Interviewer: The starting design is a 94-residue minibinder: HSEKEIIQEAKYEVSDFVDQLINDPNFDNKSDKEIEKLIEEFIKKNKIPVRILDKLYDFLKYILRKDKGYSKKEKRRLRRVIRVFKKLIKKLKQ

Its target is the BRCT domain of DNA ligase from Xylella fastidiosa: AHTAPLNGQSVVLTGKLASLTREAAATRLEMLGAKIVGSVSKKTSFLVAGEDPGSKLDKAHALHVDIWDEARLLAFLGQYSAQ

The two are predicted to dock like this:
């Protein structure tokens, strides 16, 4: 066993996802140790952007916060669901 | 489908909506009536049930208090949006 893969990381979800609800994504990320936060800051580890490019995405760009698309999210989650 | 799932998705929608609204360069020029109209349009567009609006109001107050990512300007604007939202909820429940 090892430390949860997202322990200590904060994540923002914005925009609708095609493959799962944001609630389901948040639950999966929280199970992996993430803290789901509402606003983007310099301390945000990454932002998951769905289909709605809004001000949270703009802020992530401005603050140089790592941005994941849905495909990257699903690939990441897939590493842990098969376990 | 479940009431919990409806509420949680609505929380994501309202979070995105309020951030878009409070970061509008013209926000400070909007009247409370204009802000109210935008909130009404948001509720209608997202088909948000009246019965969960109080939970969204509570959620917005929570993020104002707890979320560290808002600047002083954003907090001031969000506080105003929350006040207008509460007044609108009272109107819609009458």
């Amino acid at each position: 066993a090892h430390t949860a893969p997202l322990n200590g990381q904060s994540v923002v979800l914005t925009g609708k996802l095609a493959s799962l609800t944001r609630e389901a994504a948040a639950t999966r990320l929280e199970m992996l140790g993430a803290k789901i936060v509402g606003s983007v800051s310099k301390k945000t580890s990454f932002l998951v952007a769905g289909e709605d490019p809004g001000s949270k995405l703009d802020k992530a760009h401005a603050l140089h916060v790592d941005i994941w698309d849905e495909a990257r999210l699903l690939a990441f989650l897939g590493q842990y669901s098969a376990q | 489908h479940s009431e919990k799932e409806i509420i949680q998705e609505a929380k994501y929608e309202v979070s995105d909506f309020v951030d878009q609204l409070i970061n509008d360069p013209n926000f400070d020029n909007k009247s409370d009536k204009e802000i109210e109209k935008l909130i009404e349009e948001f509720i209608k567009k997202n088909k948000i049930p009246v019965r969960i609006l109080d939970k969204l109001y509570d959620f917005l107050k929570y993020i104002l208090r707890k979320d560290k990512g808002y600047s002083k300007k954003e907090k001031r604007r969000l506080r105003r949006v929350i006040r207008v939202f509460k007044k609108l909820i009272k109107k819609l429940k009458q």

How does the binder sit?

Designer: Its first helix lies across target Leu13 to Lys16, Arg22, Glu23, Ser55 and Lys56, presenting mostly acidic and polar side chains. The binder loop from Asp67 to Tyr70 meets the target around Ser39, and binder Glu74, in the fourth helix, pairs with target Lys59. All structures and shifts in binding here are computed, with no measurement to confirm them.

Interviewer: The first round combines p.Gln20Lys and p.Gly69Ala. What do the old residues touch, and what happens?

Designer: Binder Gln20, in the first helix, hydrogen-bonds to target Ser55, and the Gly69 backbone to target Ser39 and Lys59. Predicted binding is greatly reduced, with no reliable placement of the binder. The loop may need glycine's flexibility, but either change could be responsible. The starting design remains the parent sequence.

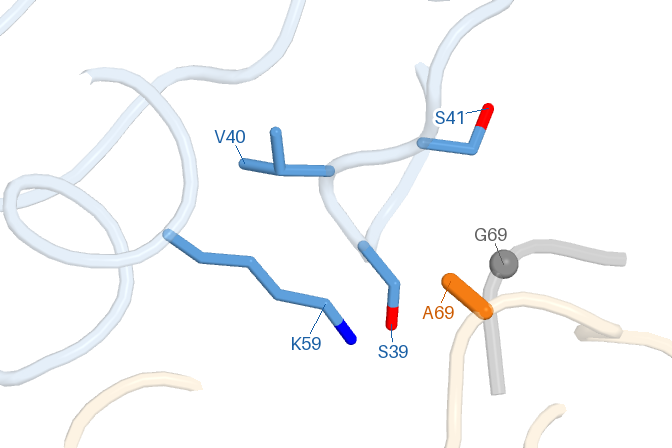
The p.Gly69Ala change near target Ser39 and Lys59, with the old side chain gray, the new one orange and target residues blue. Here and below, any dashes link polar atoms that lie close in one sampled model; the text goes by what most predictions agree on, which may be fewer bonds.

Interviewer: What about p.Glu5Gln with p.Glu9Arg, early in the first helix?

Designer: Binder Glu5 sits near the like-charged target Glu23. Glu9 forms a salt bridge with target Arg22 and hydrogen-bonds to the backbone of Arg22 and Glu23. This variant is a far poorer predicted binder. Its position is uncertain, but turning a salt bridge into facing positive charges is a plausible cause.

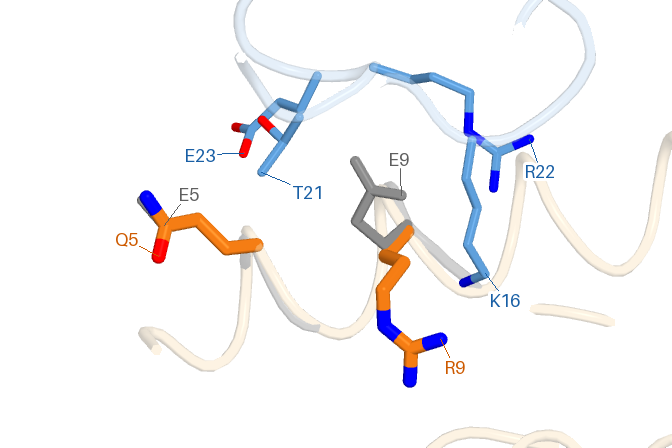
The p.Glu9Arg and p.Glu5Gln changes, overlaid on the parent's pose beside target Arg22 and Glu23.

Interviewer: And p.Ser15Val with p.Gly69Trp?

Designer: Binder Ser15, midway along that helix, hydrogen-bonds to target Lys56, while Gly69 makes its backbone bonds. The pair is computed to be strongly unfavorable, and no dependable complex emerges. Valine lacks serine's hydroxyl and tryptophan may crowd the loop, so both are suspects.

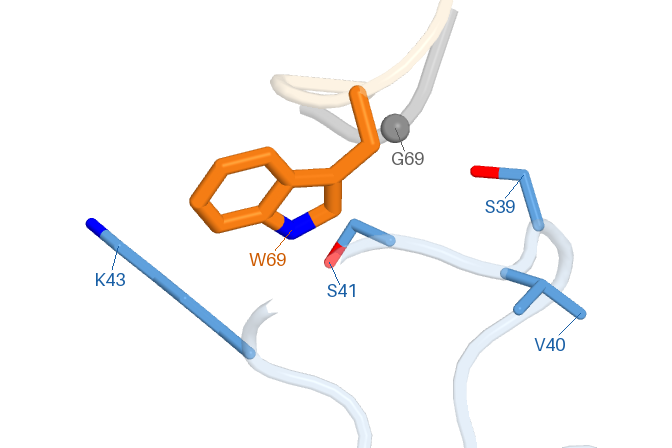
The p.Gly69Trp change, overlaid on the parent's pose near target Ser39, Ser41 and Lys43.

Interviewer: How does p.Ser15Trp fare alone?

Designer: It replaces the hydroxyl that bonds to target Lys56, and predicted binding is reduced. Tryptophan's contacts cannot be assigned, but the result suggests that a small polar residue suits this spot better than a bulky ring.

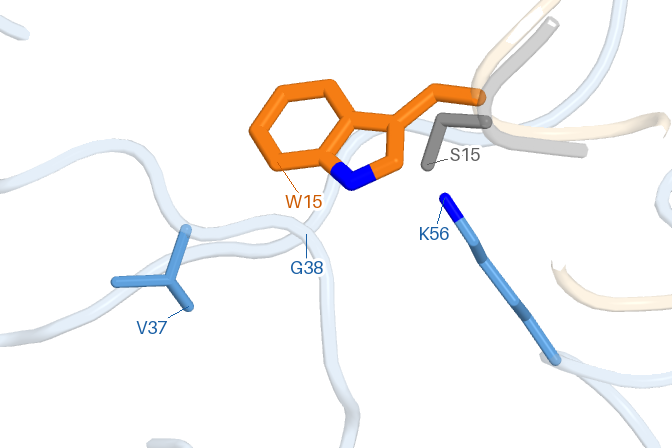
The p.Ser15Trp change beside target Val37, Gly38 and Lys56.

Interviewer: What does p.Tyr12Ile do?

Designer: Binder Tyr12, in the first helix, rests against target Leu13 and Arg22. With isoleucine, the design is much less likely to bind, by the model, and has no settled pose. A shorter, branched side chain probably cannot replace a flat ring lying against leucine and arginine.

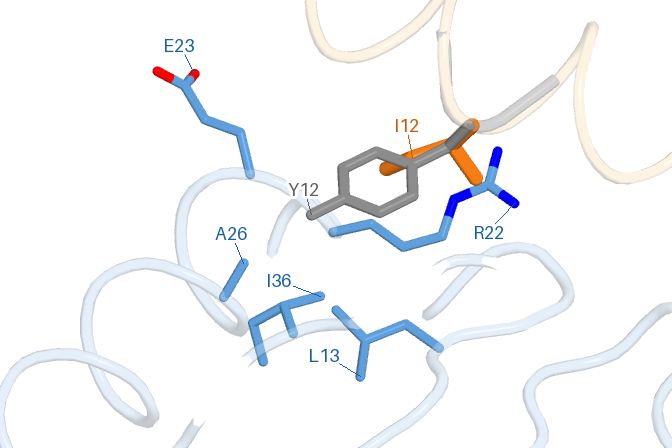
The p.Tyr12Ile change, superimposed on the parent's pose among target Leu13, Arg22 and Ile36.

Interviewer: The next round pairs p.Asp16Tyr with p.Gly69Tyr. What follows?

Designer: Binder Asp16 touches and hydrogen-bonds to target Thr14, bonds to the Gly15 backbone, and forms salt bridges with Arg22 and Lys56. Gly69 links the binder loop to target Ser39 and Lys59. Predicted binding is sharply reduced, leaving the arrangement unclear. Losing the aspartate's network could explain that, as could bulk in the loop.

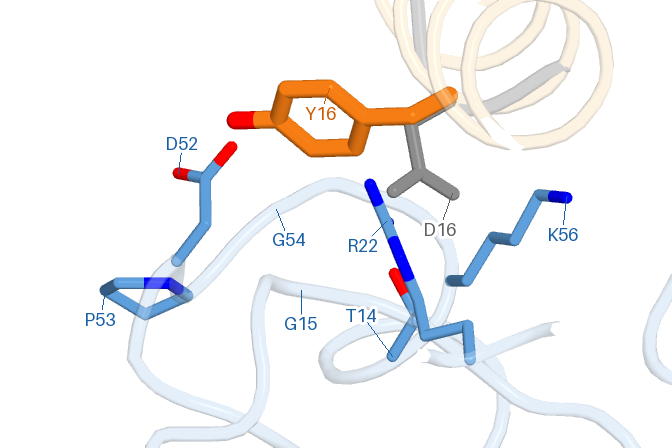
The p.Asp16Tyr change, overlaid on the parent's pose near target Thr14, Gly15, Arg22 and Lys56.

Interviewer: What about p.Ser2Asn with p.Gly69His?

Designer: Binder Ser2 has no lasting contact with the target, unlike Gly69 with its backbone bonds. The result is a much poorer predicted binder that cannot be placed with confidence. The glycine change seems the likelier cause, though it is not isolated.

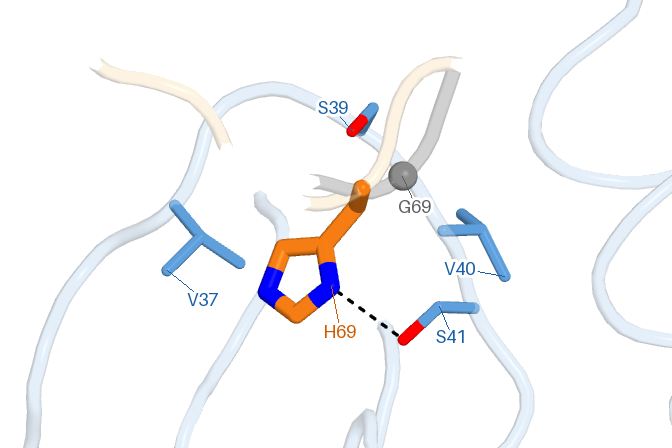
The p.Gly69His change near target Ser39, Val40 and Ser41.

Interviewer: And p.Glu5Arg?

Designer: Binder Glu5 is the acid close to target Glu23. Reversing its charge is computed to be unfavorable, and there is no trustworthy pose to inspect. The starting contacts do not explain this, since arginine should relieve the repulsion.

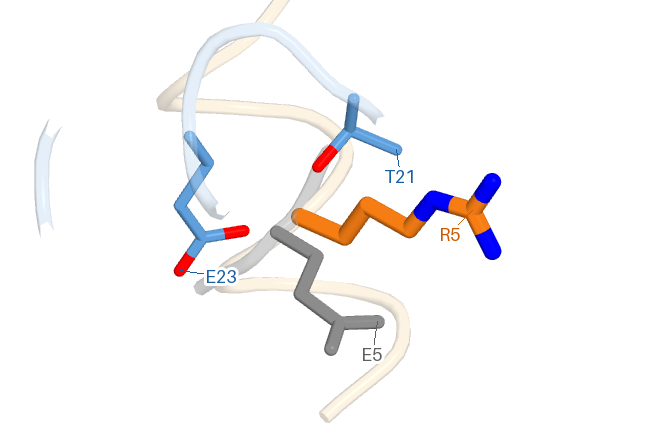
The p.Glu5Arg change beside target Thr21 and Glu23.

Interviewer: In the loop, what comes of p.Asp67Tyr with p.Gly69Glu?

Designer: Binder Asp67 hydrogen-bonds to the backbone of target Gly38 and Ser39, and also touches and bonds to Ser39 itself, a partner it shares with Gly69. Predicted binding is reduced, and the new contacts are uncertain. Either change might disturb the hydrogen bonds around that serine.

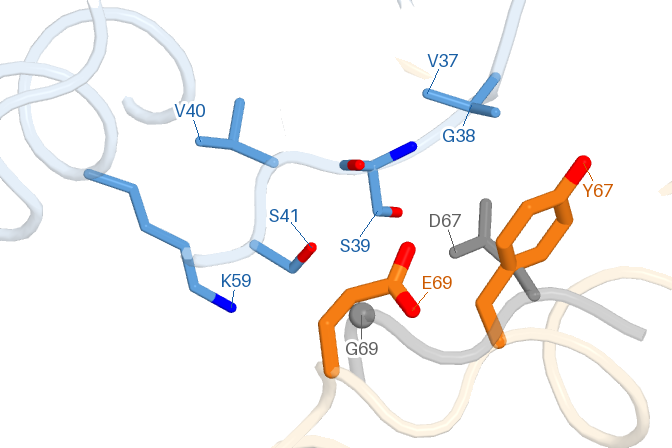
The p.Gly69Glu and p.Asp67Tyr changes near target Gly38, Ser39 and Lys59.

Interviewer: What does p.Asp67Ala do by itself?

Designer: It removes the carboxylate that holds target Gly38 and Ser39. By the model, this variant is far less likely to bind. No convincing complex forms, plausibly because a methyl group cannot accept those hydrogen bonds. The contacts leave open why the previous pair costs less.

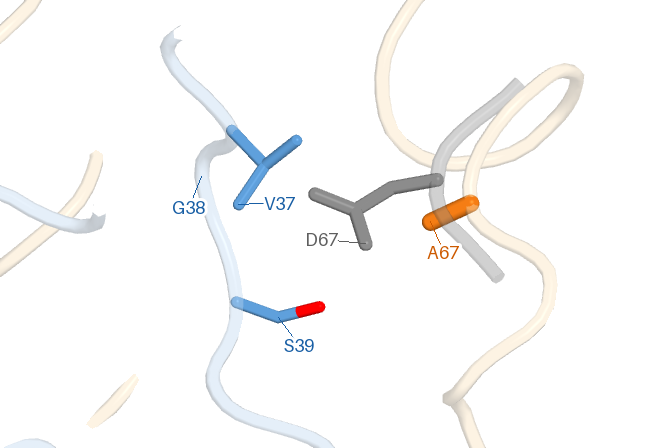
The p.Asp67Ala change, superimposed on the parent's pose beside target Val37, Gly38 and Ser39.

Interviewer: Back in the first helix, how do p.Glu13Arg and p.Asp19Tyr fare?

Designer: Binder Glu13 forms salt bridges with target Lys16 and Arg22. Asp19 lies against target Lys56, pairs with its charge, and makes a backbone hydrogen bond to Ser55. Together the changes are computed to be highly unfavorable. The pose is unresolved, but both remove acids facing basic residues, which probably spoils the charge match.

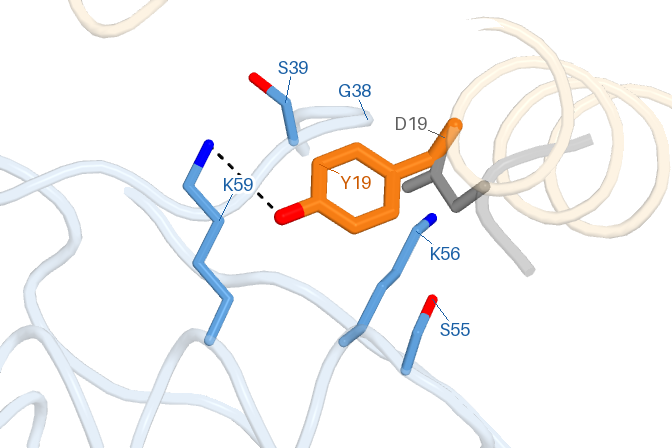
The p.Asp19Tyr change near target Ser55, Lys56 and Lys59.

Interviewer: What about p.Tyr12Phe with p.Lys68Glu?

Designer: Binder Tyr12 leans on target Leu13 and Arg22, while loop residue Lys68 has no persistent partner. Predicted binding is improved, and this becomes the parent sequence. Phe12 keeps the ring's contacts and adds target Ile36, and Glu68 forms a salt bridge with target Lys43, although binder Asp67 loses its bond to the Gly38 backbone. The more hydrophobic ring, the new charge pair or both could account for the gain.

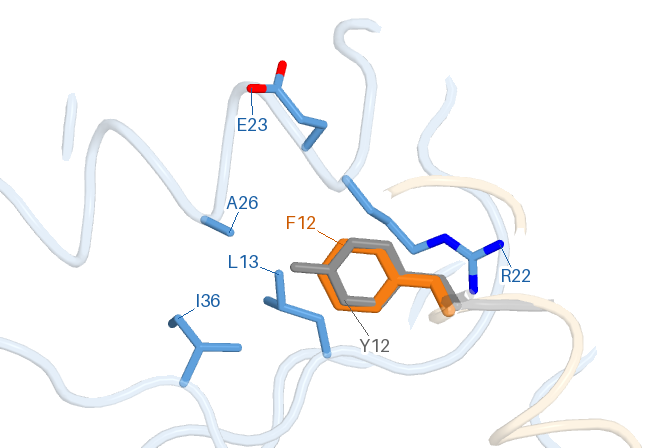
The p.Tyr12Phe change among target Leu13, Arg22 and Ile36.

Interviewer: On that parent sequence, what do p.Phe12Gln and p.Gln20Tyr do?

Designer: Binder Phe12 sits against target Leu13, Arg22 and Ile36, and Gln20 bonds to target Ser55. The variant is a far poorer predicted binder, with no clear docking position. Polar glutamine probably suits the hydrophobic patch badly, though the tyrosine may contribute.

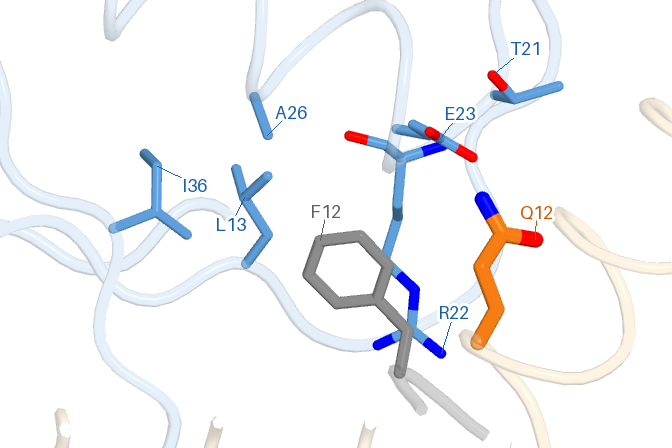
The p.Phe12Gln change near target Leu13, Arg22 and Ile36.

Interviewer: And p.Glu9Lys with p.Asp16Ser?

Designer: Both binder acids pair with target Arg22, and Asp16 also engages target Thr14, Gly15 and Lys56. Predicted binding is greatly reduced. No reliable contacts can be read, but removing these acids and putting a lysine near the arginine would likely replace attraction with repulsion.

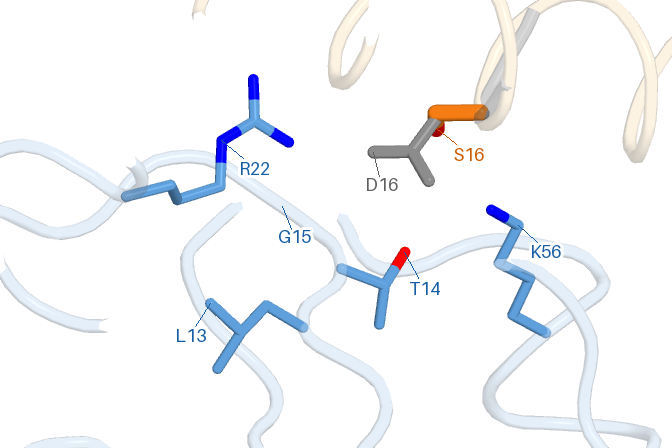
The p.Asp16Ser change, overlaid on the parent's pose beside target Thr14, Arg22 and Lys56.

Interviewer: How does p.Asp67Glu fare?

Designer: In the parent sequence, binder Asp67 touches and bonds to target Ser39 but no longer bonds to Gly38. Glutamate makes a better predicted binder and is carried forward. It keeps the Ser39 contacts, regains the Gly38 backbone bond and rests against that glycine. The extra methylene seems to give the same charge a more useful reach.

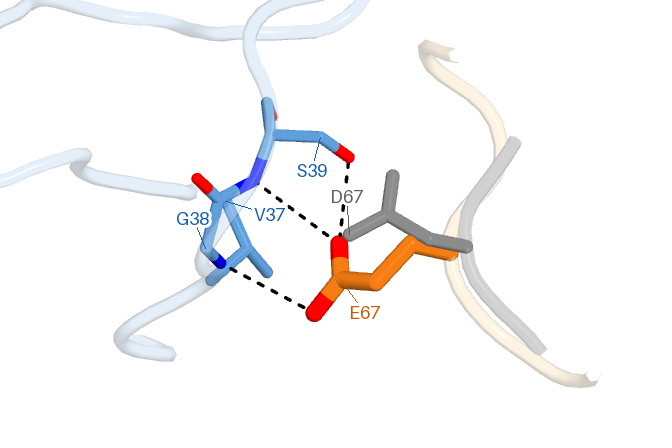
The p.Asp67Glu change beside target Val37, Gly38 and Ser39.

Interviewer: The next round brings p.Glu13Ser and p.Ser15Leu. What happens?

Designer: Here binder Glu13 pairs with target Arg22, and Ser15 hydrogen-bonds to target Lys56. The combination is computed to be very unfavorable. Ser13 offers Arg22 a hydrogen bond in place of the salt bridge, and Leu15 only grazes target Gly38 and Lys56. Each appears to give up a polar interaction for little return, and their shares cannot be separated.

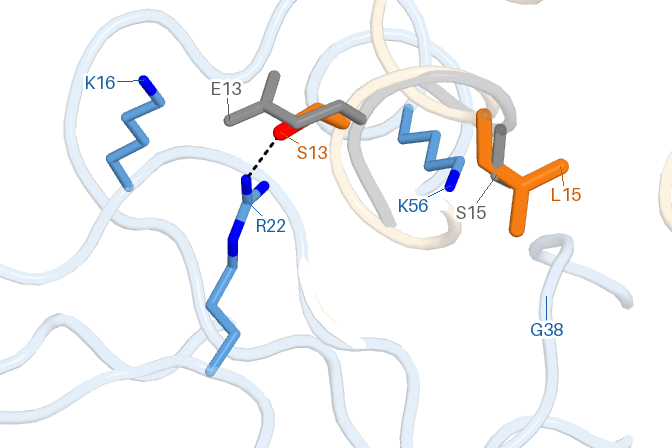
The p.Glu13Ser and p.Ser15Leu changes near target Lys16, Arg22, Gly38 and Lys56.

Interviewer: What does p.Phe12Asp do?

Designer: In this parent sequence, the binder's ring contacts target Leu13, Arg22, Ala26 and Ile36. Aspartate leaves the design much less likely to bind, by the model, and without a credible pose. Even with arginine nearby, a short charged group probably fits badly among those nonpolar side chains.

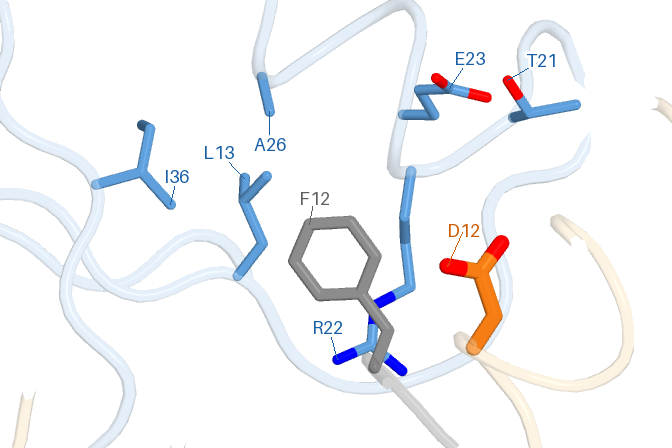
The p.Phe12Asp change among target Leu13, Arg22, Ala26 and Ile36.

Interviewer: And p.Lys4Tyr with p.Gln20Asp?

Designer: Binder Lys4, early in the first helix, makes no consistent contact, while Gln20 has backbone-mediated hydrogen bonds with target Ser55. The pair is computed to be favorable and joins the parent sequence. Tyr4 lies against target Glu23, Asp20 keeps the backbone bonds and adds a bond to the Ser55 side chain, and binder Glu9 now touches target Thr21. Both ends of the helix may be better seated, but neither change can take sole credit.

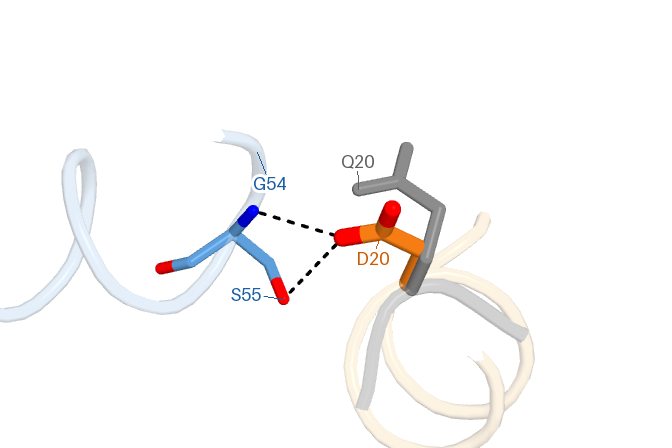
The p.Gln20Asp change beside target Gly54 and Ser55.

Interviewer: What about p.Phe12Met?

Designer: Binder Phe12 rests on target Leu13, Arg22 and Ile36. With methionine, predicted binding is severely reduced. Met12 touches target Arg22 and Glu23 but misses Leu13 and Ile36. Binder Tyr4 loses its contact with Glu23, and binder Glu9 gains one there while losing its Arg22 salt bridge. The rigid ring may therefore both cover the hydrophobic patch and keep its neighbors aligned.

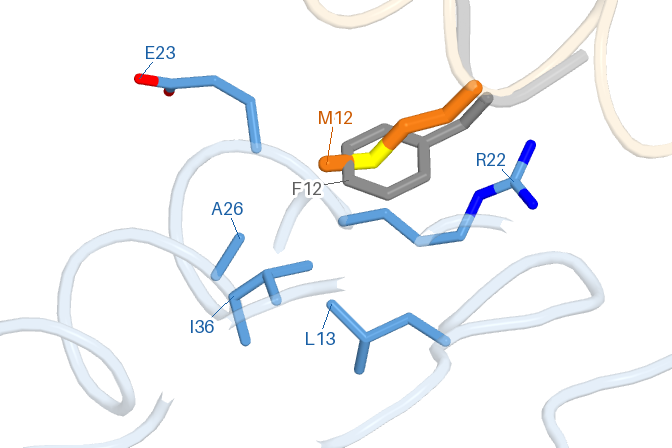
The p.Phe12Met change near target Leu13, Arg22, Glu23 and Ile36.

Interviewer: Which design is best overall?

Designer: The one carrying p.Lys4Tyr, p.Tyr12Phe, p.Gln20Asp, p.Asp67Glu and p.Lys68Glu. It is a far better predicted binder than the start, with a confidently modelled interface. Its sequence is: HSEYEIIQEAKFEVSDFVDDLINDPNFDNKSDKEIEKLIEEFIKKNKIPVRILDKLYDFLKYILRKEEGYSKKEKRRLRRVIRVFKKLIKKLKQ

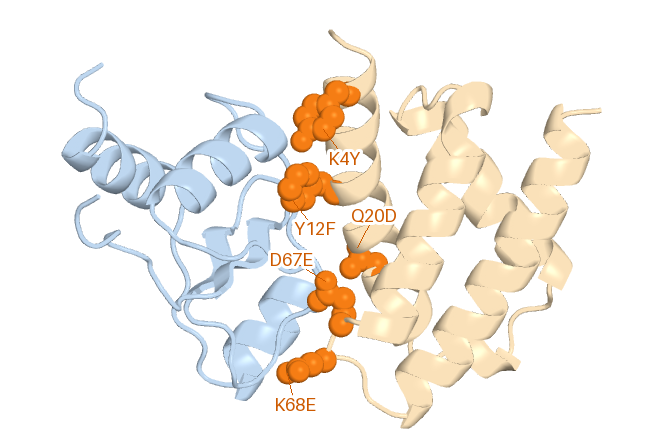
The whole final complex, with the target pale blue, the binder pale orange and side chains that differ from the start as orange spheres.

Interviewer: So what does this target want from a binder?

Designer: The predictions favor an aromatic ring surrounded by acids on the first helix. Phenylalanine at binder position 12 covers target Leu13, Arg22 and Ile36, and neither isoleucine, methionine nor aspartate stands in for a ring. Binder Glu9, Glu13, Asp16 and Asp19 face the basic surface of target Lys16, Arg22 and Lys56, with a small polar serine at position 15. Binder Tyr4 and Asp20 are favored as a pair, meeting target Glu23 and Ser55.

In the binder loop, they favor glutamate at 67 to reach target Gly38 and Ser39, and possibly at 68 to pair with target Lys43. Glycine looks safest at 69, although it is only ever replaced alongside another change. They disfavor bulk at 15 and removing or reversing the interface acids, and even reversing binder Glu5, beside a like charge, reduces predicted binding.